# Design review: an antibody Fv against an archaeal DUF3194 protein

The target is a DUF3194 domain-containing protein from Archaea.

Target sequence: MEPTDEEVVRTAAEAAEGFVFSRYRRSEVDDLDVTVHFEDGLLEVDVYLNVEDGAADDVAEDAVLAAESAVDELFAEREE

Starting design: VH: EVQLVQSGAEVKKPGASVKVSCKASGYTSLHRVMHWVRQAPGQGLEWIGGIRMKDDKLYYRRKFQGRVTMTADTSTSTVYMELSSLRSEDTAVYYCARLSKSSPPGGPYSDYWGQGTLVTVSS VL: DVQVTQSPSSLSASVGDRVTITCRSSQSLLNSKGNNLLSWYLHKPGKAPQLLIYDASNRESGVPDRFSGSGSGTDFTLTISSLQPEDFATYYCLQTYDDVYTFGQGTKVEIK

Modelled complex:
Amino acid sequence: MEPTDEEVVRTAAEAAEGFVFSRYRRSEVDDLDVTVHFEDGLLEVDVYLNVEDGAADDVAEDAVLAAESAVDELFAEREE
Amino acid sequence: EVQLVQSGAEVKKPGASVKVSCKASGYTSLHRVMHWVRQAPGQGLEWIGGIRMKDDKLYYRRKFQGRVTMTADTSTSTVYMELSSLRSEDTAVYYCARLSKSSPPGGPYSDYWGQGTLVTVSS
Amino acid sequence: DVQVTQSPSSLSASVGDRVTITCRSSQSLLNSKGNNLLSWYLHKPGKAPQLLIYDASNRESGVPDRFSGSGSGTDFTLTISSLQPEDFATYYCLQTYDDVYTFGQGTKVEIK
Repeated sequence: MEPTDEEVVRTAAEAAEGFVFSRYRRSEVDDLDVTVHFEDGLLEVDVYLNVEDGAADDVAEDAVLAAESAVDELFAEREE
Repeated sequence: EVQLVQSGAEVKKPGASVKVSCKASGYTSLHRVMHWVRQAPGQGLEWIGGIRMKDDKLYYRRKFQGRVTMTADTSTSTVYMELSSLRSEDTAVYYCARLSKSSPPGGPYSDYWGQGTLVTVSS
Repeated sequence: DVQVTQSPSSLSASVGDRVTITCRSSQSLLNSKGNNLLSWYLHKPGKAPQLLIYDASNRESGVPDRFSGSGSGTDFTLTISSLQPEDFATYYCLQTYDDVYTFGQGTKVEIK
């Protein structure tokens, strides 16, 4: 039974946000926007992160990877 | 489960082209690169290149630039690799693969490979 | 291009032996986040390559405990602590630090 589109979107978004806030306290983040689209089996995750830190772009990229890893796990759990 | 399913074996003559397809069953991420790797008889694994579906950004080993083309069809979750001007040394099993670049903290590391496509180049 | 070189090219061992394979990179594979971007793969004829170790030392899910990776920077090691009959295969390191990926030339492990 495959995951629903809503489950995929929620899983990706929660993982991306969770990763950002694993690196920064909420008070340190000036802005965070996670956009997830999932249609016809195609996943797109965009993370906009505004924080005063030279690693911000790397953290945003890692947040996308975290979202993808979470979705991989979701599909693996639904194999049966 | 995400599975990568490749097109069937091909027999080609020198100078021809071959186009191998790779379809994801499950889902495909626009941000992930689909990689292509081959193994010729008696040789090791050789990375060819990859394509990122979001922006069609291409990565090629220099030795393949000019002979390899990669495209993506998002409507079918399929990527293609075309190798032109085939020579006998291009005989190999060709794999598509979704390779993770790094492990995110707290997340699983996921790696997926197609079943392989034998391309035979003979006169 | 980043080059990676494996040693040895082949070896023979008995069931229960400890096996060590090395991989050396032409440049450091340690990224700014502290991860060494080197993976180890197992490849058997007729099957797709199988990921064993990622980020130099992390074992992929489902991979037996006898497989371990170590090293940092330019020098890396795959260790099989007690070789089993199913471990007959060719092993590859893969650097993913650069946008152009590079496999080592492979190490064939033969079971006596």

Nothing here has been assayed: all structures and effects on binding are computed predictions.

## CDR-H1 and the tip of CDR-H3

Round 1 makes HC p.Tyr27His in CDR-H1 (HC and LC mark the binder's heavy and light chains, each numbered sequentially). The tyrosine lies against target Phe38, Gly41, Leu43, Val71 and Phe75, and hydrogen-bonds to Asp72 and the Glu68 backbone. The replacement yields a binder predicted to grip less firmly than the parent sequence, the best design so far. No reliable pose emerges, but histidine may be too polar for this largely hydrophobic patch.

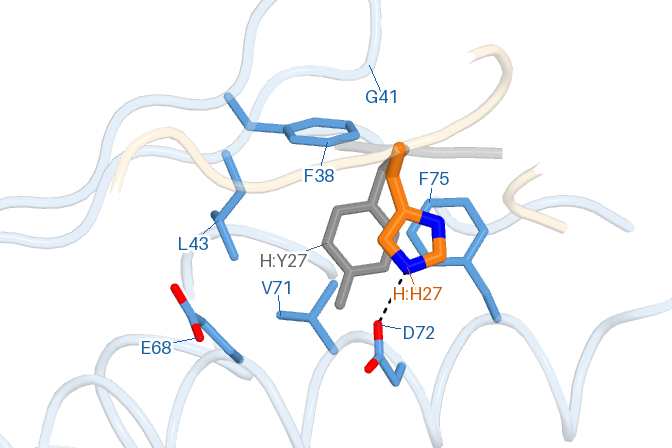
HC p.Tyr27His, with the old side chain gray, the new one orange, and target residues including Phe38, Asp72 and Phe75 blue. Here and below, any dashes link polar atoms that lie close in one sampled model; the text goes by what most predictions agree on, which may be fewer bonds.

Round 2 makes HC p.Pro105Gly, removing a CDR-H3 proline that rests on target Phe19. Our model suggests that recognition is essentially unaffected. Glycine only grazes target Phe19 and Arg23, but HC Pro104 now meets Phe19 and may compensate. The parent sequence stays.

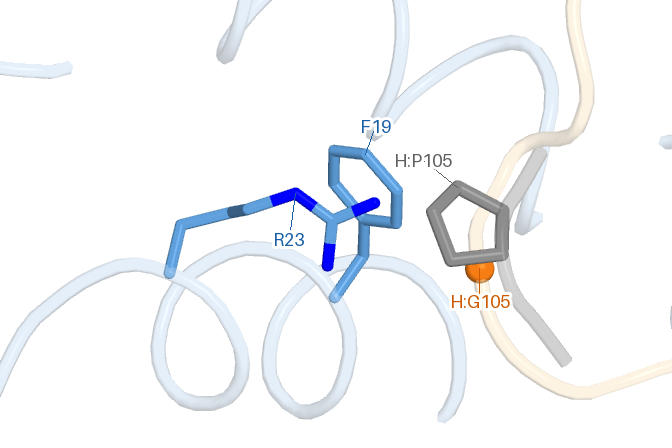
HC p.Pro105Gly beside target Phe19 and Arg23.

Round 3 pairs HC p.Tyr27Asn, at the hydrophobic patch, with HC p.Leu30Met. The leucine touches target Leu42 and Glu44 and shares a backbone hydrogen bond with Leu43. The modelled binder is likely looser than the parent sequence. Its placement is uncertain, and this round cannot separate the two effects.

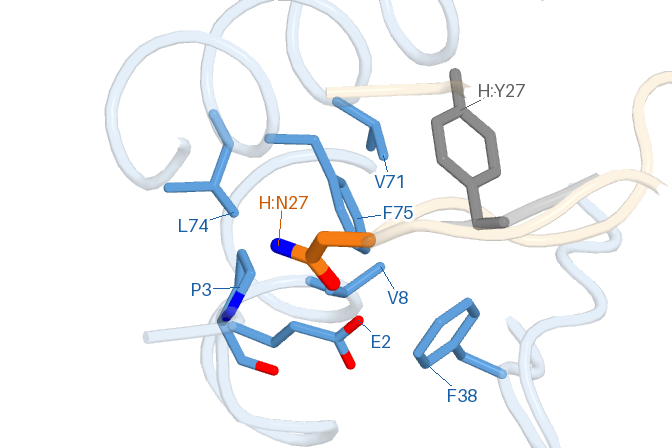
HC p.Tyr27Asn, laid onto the earlier pose, near target Phe38, Val71 and Phe75.

Round 4 tests HC p.Tyr27Asn alone, removing the ring that meets target Phe38 and Phe75. By prediction, it probably impairs binding. There is no dependable pose to interpret, but this polar replacement could account for the previous result without the methionine.

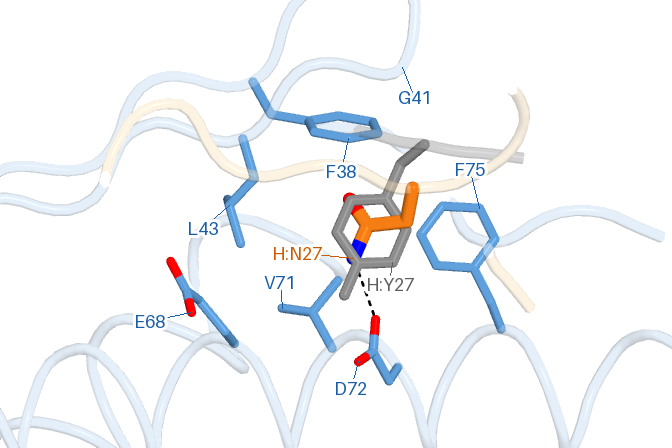
HC p.Tyr27Asn with target Phe38, Leu43, Asp72 and Phe75.

## CDR-L1 and the target's strand edge

Round 5 combines HC p.Pro108Thr and LC p.Lys33Asn. The proline touches target Ser69 and Glu73, while the CDR-L1 lysine forms a salt bridge with Asp62. The resulting binder is predicted to grip about as firmly as the parent sequence. Threonine keeps the proline's backbone hydrogen bond to target Ser69, and asparagine merely brushes Asp58 and Asp62, so the salt bridge seems dispensable.

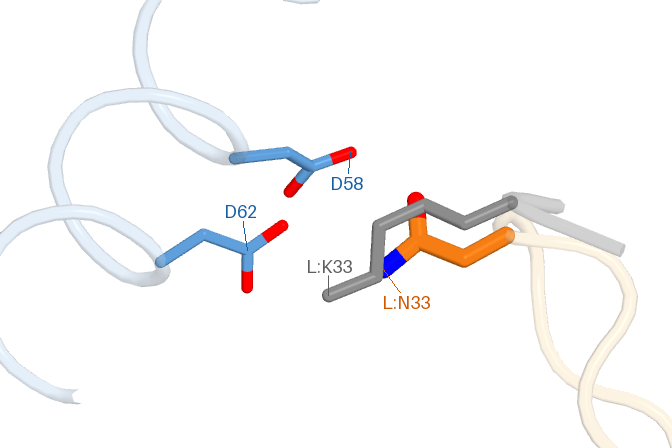
LC p.Lys33Asn beside target Asp58 and Asp62.

Round 6 again removes that salt bridge with LC p.Lys33Asn, now alongside HC p.Thr28Ile. The threonine lies on target Leu42 and pairs its backbone with Gly41 and Leu43. Our model suggests no real change in recognition. Isoleucine preserves those contacts, plausibly because backbone pairing depends little on this side chain, and asparagine hydrogen-bonds to target Arg23 and Asp62.

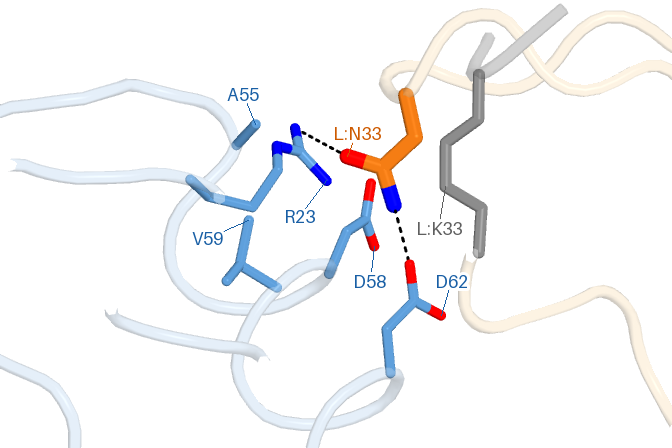
LC p.Lys33Asn among target Arg23, Asp58 and Asp62.

Round 7 makes HC p.Tyr27Lys and HC p.Leu30Trp, changing the residues on the hydrophobic patch and on target Leu42 and Glu44. Predicted binding is likely looser than for the parent sequence. No trustworthy pose shows whether the added charge or the added bulk is responsible. The starting design remains the parent sequence.

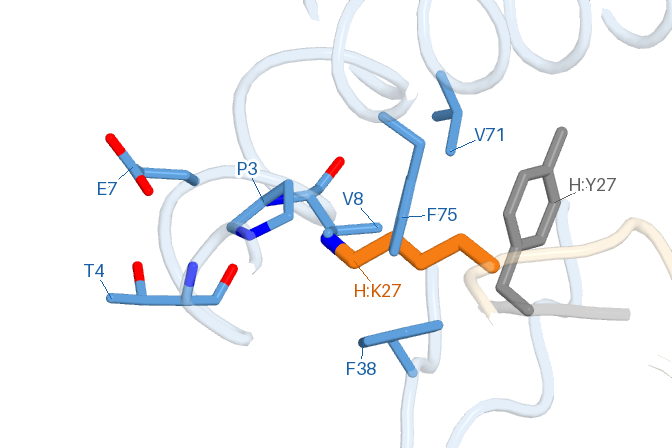
HC p.Tyr27Lys, laid onto the earlier pose, near target Phe38, Val71 and Phe75.

## CDR-H3 and the helical face

Round 8 makes HC p.Gly107Tyr, at a glycine with no lasting target contact. The computed effect is probably a large improvement in binding. The new ring lies across target Phe19, Ala66 and Ser69. HC Pro104 also reaches Phe19, and HC Lys54 gains a salt bridge to target Glu44, although HC Pro108 loses its packing against Ser69. The likely benefit is that tyrosine covers mostly nonpolar helical surface that glycine cannot reach. This variant becomes the parent sequence.

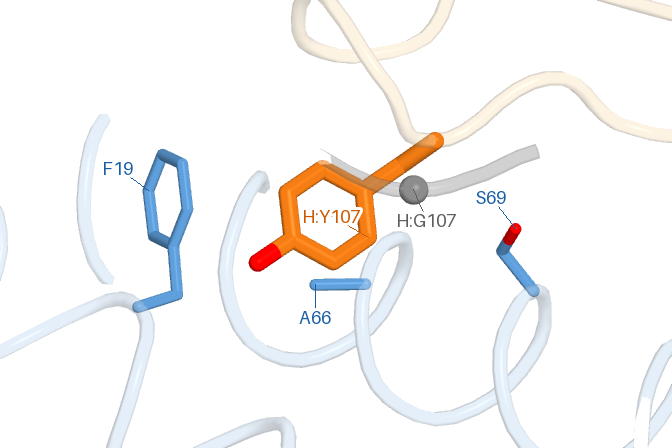
HC p.Gly107Tyr with target Phe19, Ala66 and Ser69.

Round 9 combines HC p.Tyr107Arg, removing that ring, with LC p.Lys33Glu, whose lysine now pairs with target Glu61 and Asp62. This yields a binder expected to grip less firmly than the parent sequence. Arginine keeps target Ala66 and Ser69 but loses Phe19. Glutamate bridges to target Arg23 yet sits near the like charges of Asp58 and Asp62. Lost packing, repulsion or both could explain the decline.

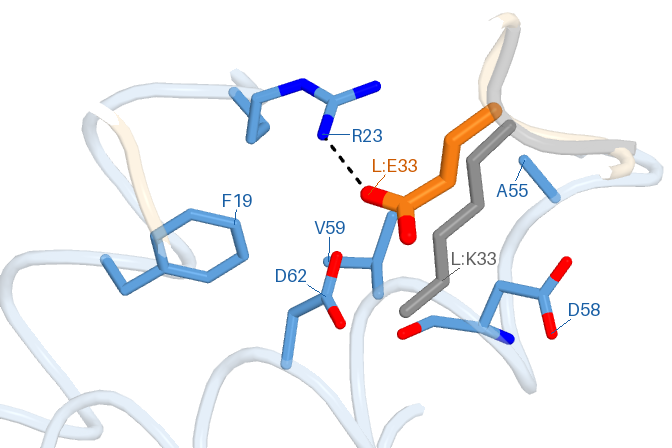
LC p.Lys33Glu near target Arg23, Asp58 and Asp62, with the old binder laid onto the new pose.

## The Phe38 and Phe75 patch and the target's acidic residues

Round 10 makes HC p.Tyr27Leu and HC p.Arg98Lys. Both original residues engage target Asp72, the tyrosine by a hydrogen bond and the CDR-H3 arginine by a salt bridge. Our model suggests that the pair severely hinders recognition. The pose is unresolved, so the cause is unclear, but conserving hydrophobicity and charge appears insufficient.

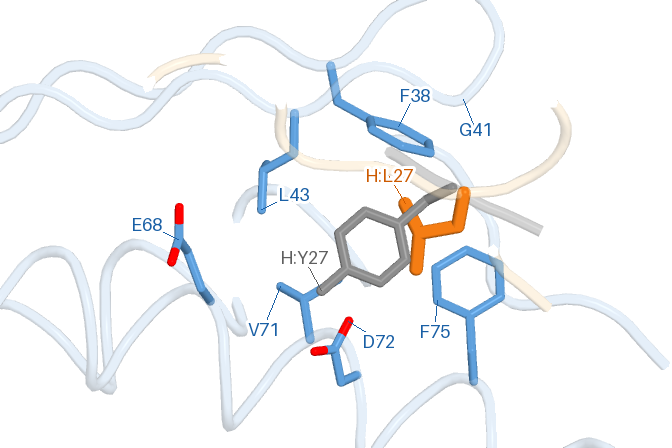
HC p.Tyr27Leu with target Phe38, Asp72 and Phe75.

Round 11 joins HC p.Tyr27Lys, at the hydrophobic patch, to HC p.Lys54His in CDR-H2, where lysine bridges to target Glu44 and Asp46. The modelled binder is likely far looser than the parent sequence. It cannot be placed reliably. Charge in the patch may be costly, and a mostly neutral histidine would be a poorer partner for the acids.

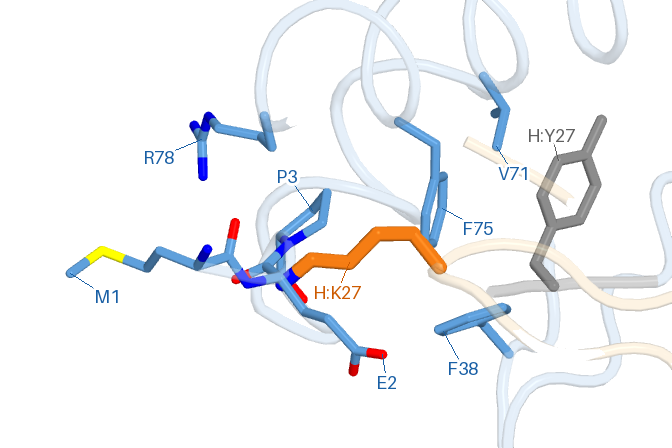
HC p.Tyr27Lys, laid onto the earlier pose, near target Phe38, Phe75 and Arg78.

Round 12 makes HC p.Tyr27Arg at the same patch, plus HC p.Ser29Ala, removing a hydroxyl from a residue hydrogen-bonded to target Glu68. By prediction, these probably impair binding greatly. No credible pose results, and either the new charge or the missing hydroxyl could contribute.

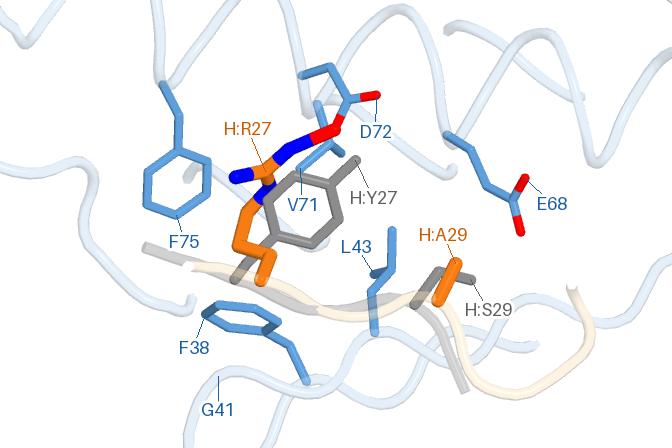
HC p.Tyr27Arg and p.Ser29Ala with target Phe38, Glu68 and Asp72.

Round 13 makes HC p.Tyr27Thr alone, replacing the ring against target Phe38, Leu43, Val71 and Phe75. It yields a binder predicted to grip far less firmly than the parent sequence. Its contacts are uncertain, but a polar, branched side chain may suit this site poorly.

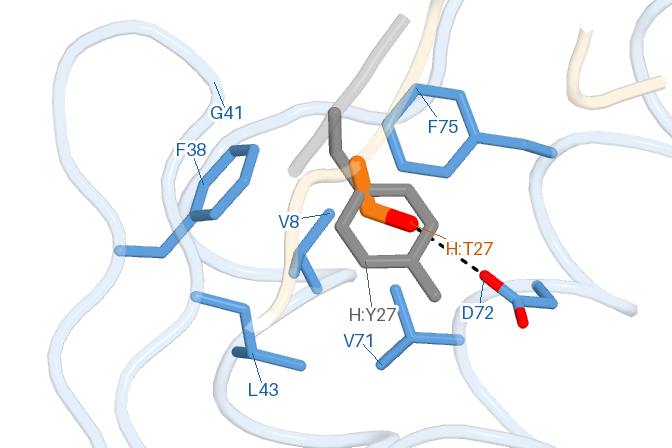
HC p.Tyr27Thr with target Phe38, Leu43, Val71 and Phe75.

## The heavy-chain loops across strand and helix

Round 14 combines HC p.Tyr27His and HC p.Tyr107Arg, replacing the rings on target Phe38 and Phe19, respectively. Our model suggests that recognition suffers heavily. No pose is dependable, though disturbing both hydrophobic contacts at once is a plausible cause.

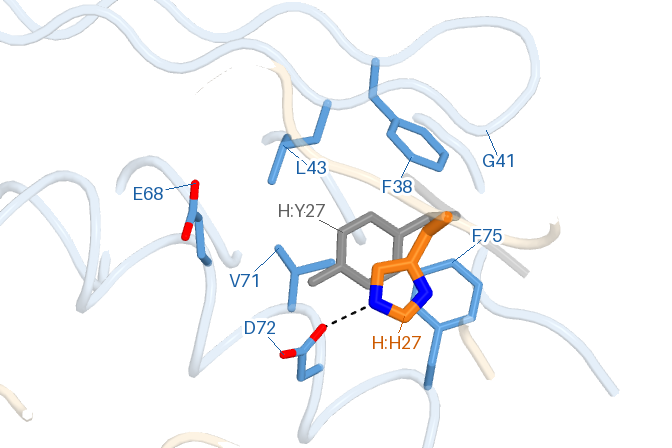
HC p.Tyr27His with target Phe38, Val71 and Phe75.

Round 15 makes HC p.Tyr107Lys and LC p.Lys33Tyr, changing the ring on target Phe19 and the partner of Glu61 and Asp62. Computed binding is likely looser than for the parent sequence. HC Lys107 scarcely reaches target Ser69, while LC Tyr33 lies against Arg23, Ala55, Asp58 and Val59 and hydrogen-bonds to Asp62. These additions apparently fail to offset the lost contacts. The round 8 design remains the parent sequence.

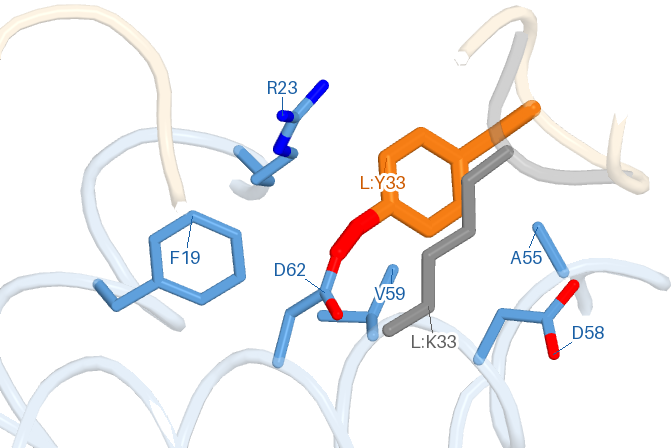
LC p.Lys33Tyr near target Arg23, Val59 and Asp62, with the old binder laid onto the new pose.

Round 16 pairs HC p.Tyr27Ala with HC p.Tyr109Leu. The first tyrosine occupies the hydrophobic patch, and the second, in CDR-H3, has no stable target contact. By prediction, the pair probably improves binding. Alanine still touches target Phe38 and Phe75, and leucine settles against Leu65, Glu68 and Ser69. HC Lys101 and Ser103 also reach target Leu65, and HC Ser77 hydrogen-bonds to the Asp40 backbone. Broader helix coverage may outweigh the lost ring, or a small nonpolar residue may itself fit well, but neither replacement is tested alone. Both enter the parent sequence.

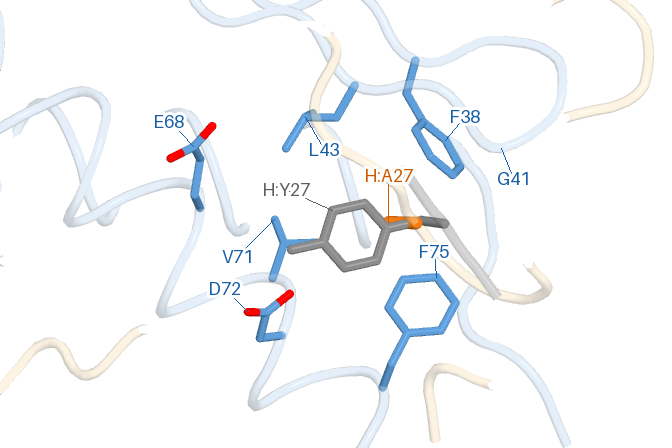
HC p.Tyr27Ala with target Phe38, Leu43 and Phe75.

Round 17 makes HC p.Leu30Arg and HC p.Lys101Met. The leucine lies along the target strand from Leu42 to Glu44, and the lysine touches Leu65. This yields a binder predicted to grip far less firmly than the parent sequence. The pose changes, with arginine bridging to target Glu68 and methionine meeting Ala55, Asp58 and Val59. Lost strand pairing may be the cause, though either replacement could drive the shift. Neither is kept.

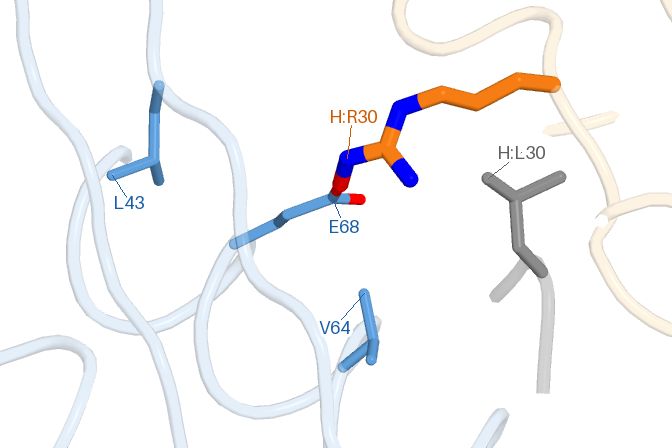
HC p.Leu30Arg near target Leu43, Val64 and Glu68, with the old binder laid onto the new pose.

## The whole interface

The best design comes from round 16 and carries HC p.Tyr27Ala, p.Gly107Tyr and p.Tyr109Leu. It is predicted to bind far better than the start, with moderate confidence in its interface.

Final design: VH: EVQLVQSGAEVKKPGASVKVSCKASGATSLHRVMHWVRQAPGQGLEWIGGIRMKDDKLYYRRKFQGRVTMTADTSTSTVYMELSSLRSEDTAVYYCARLSKSSPPGYPLSDYWGQGTLVTVSS VL: DVQVTQSPSSLSASVGDRVTITCRSSQSLLNSKGNNLLSWYLHKPGKAPQLLIYDASNRESGVPDRFSGSGSGTDFTLTISSLQPEDFATYYCLQTYDDVYTFGQGTKVEIK

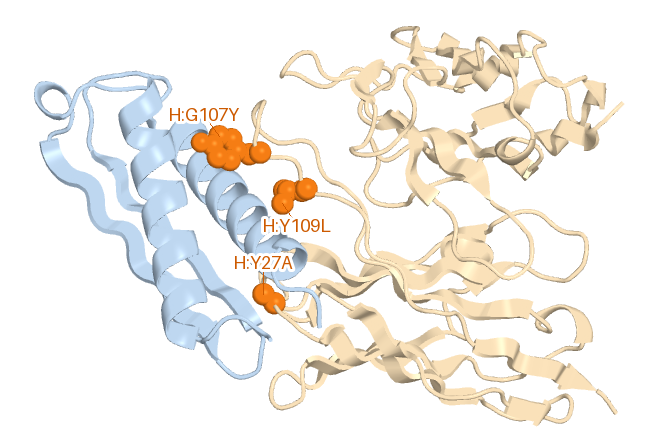
The final complex, with the target pale blue, the binder pale orange and side chains differing from the start as orange spheres.

The predictions favor a binder that holds both the target's strand edge and its helical face. On the strand, HC Thr28 and Leu30 pair their backbones with target Gly41 and Leu43 while their uncharged side chains cover Leu42. On the helices, the clearest preference is tyrosine at HC 107, against target Phe19, Ala66 and Ser69. Nonpolar leucine at HC 109 and small alanine at HC 27 are favored as a pair. Positive HC Lys54 and Arg98 complement target Glu44 and Asp72, though their individual worth is untested, while HC 28, 105 and 108 and LC 33 tolerate the neutral replacements tried on the starting design.

The predictions disfavor histidine, asparagine and threonine at HC 27. On the weaker evidence of paired replacements, they also argue against leucine or a positive charge there, a positive charge at HC 107, and replacing HC Leu30.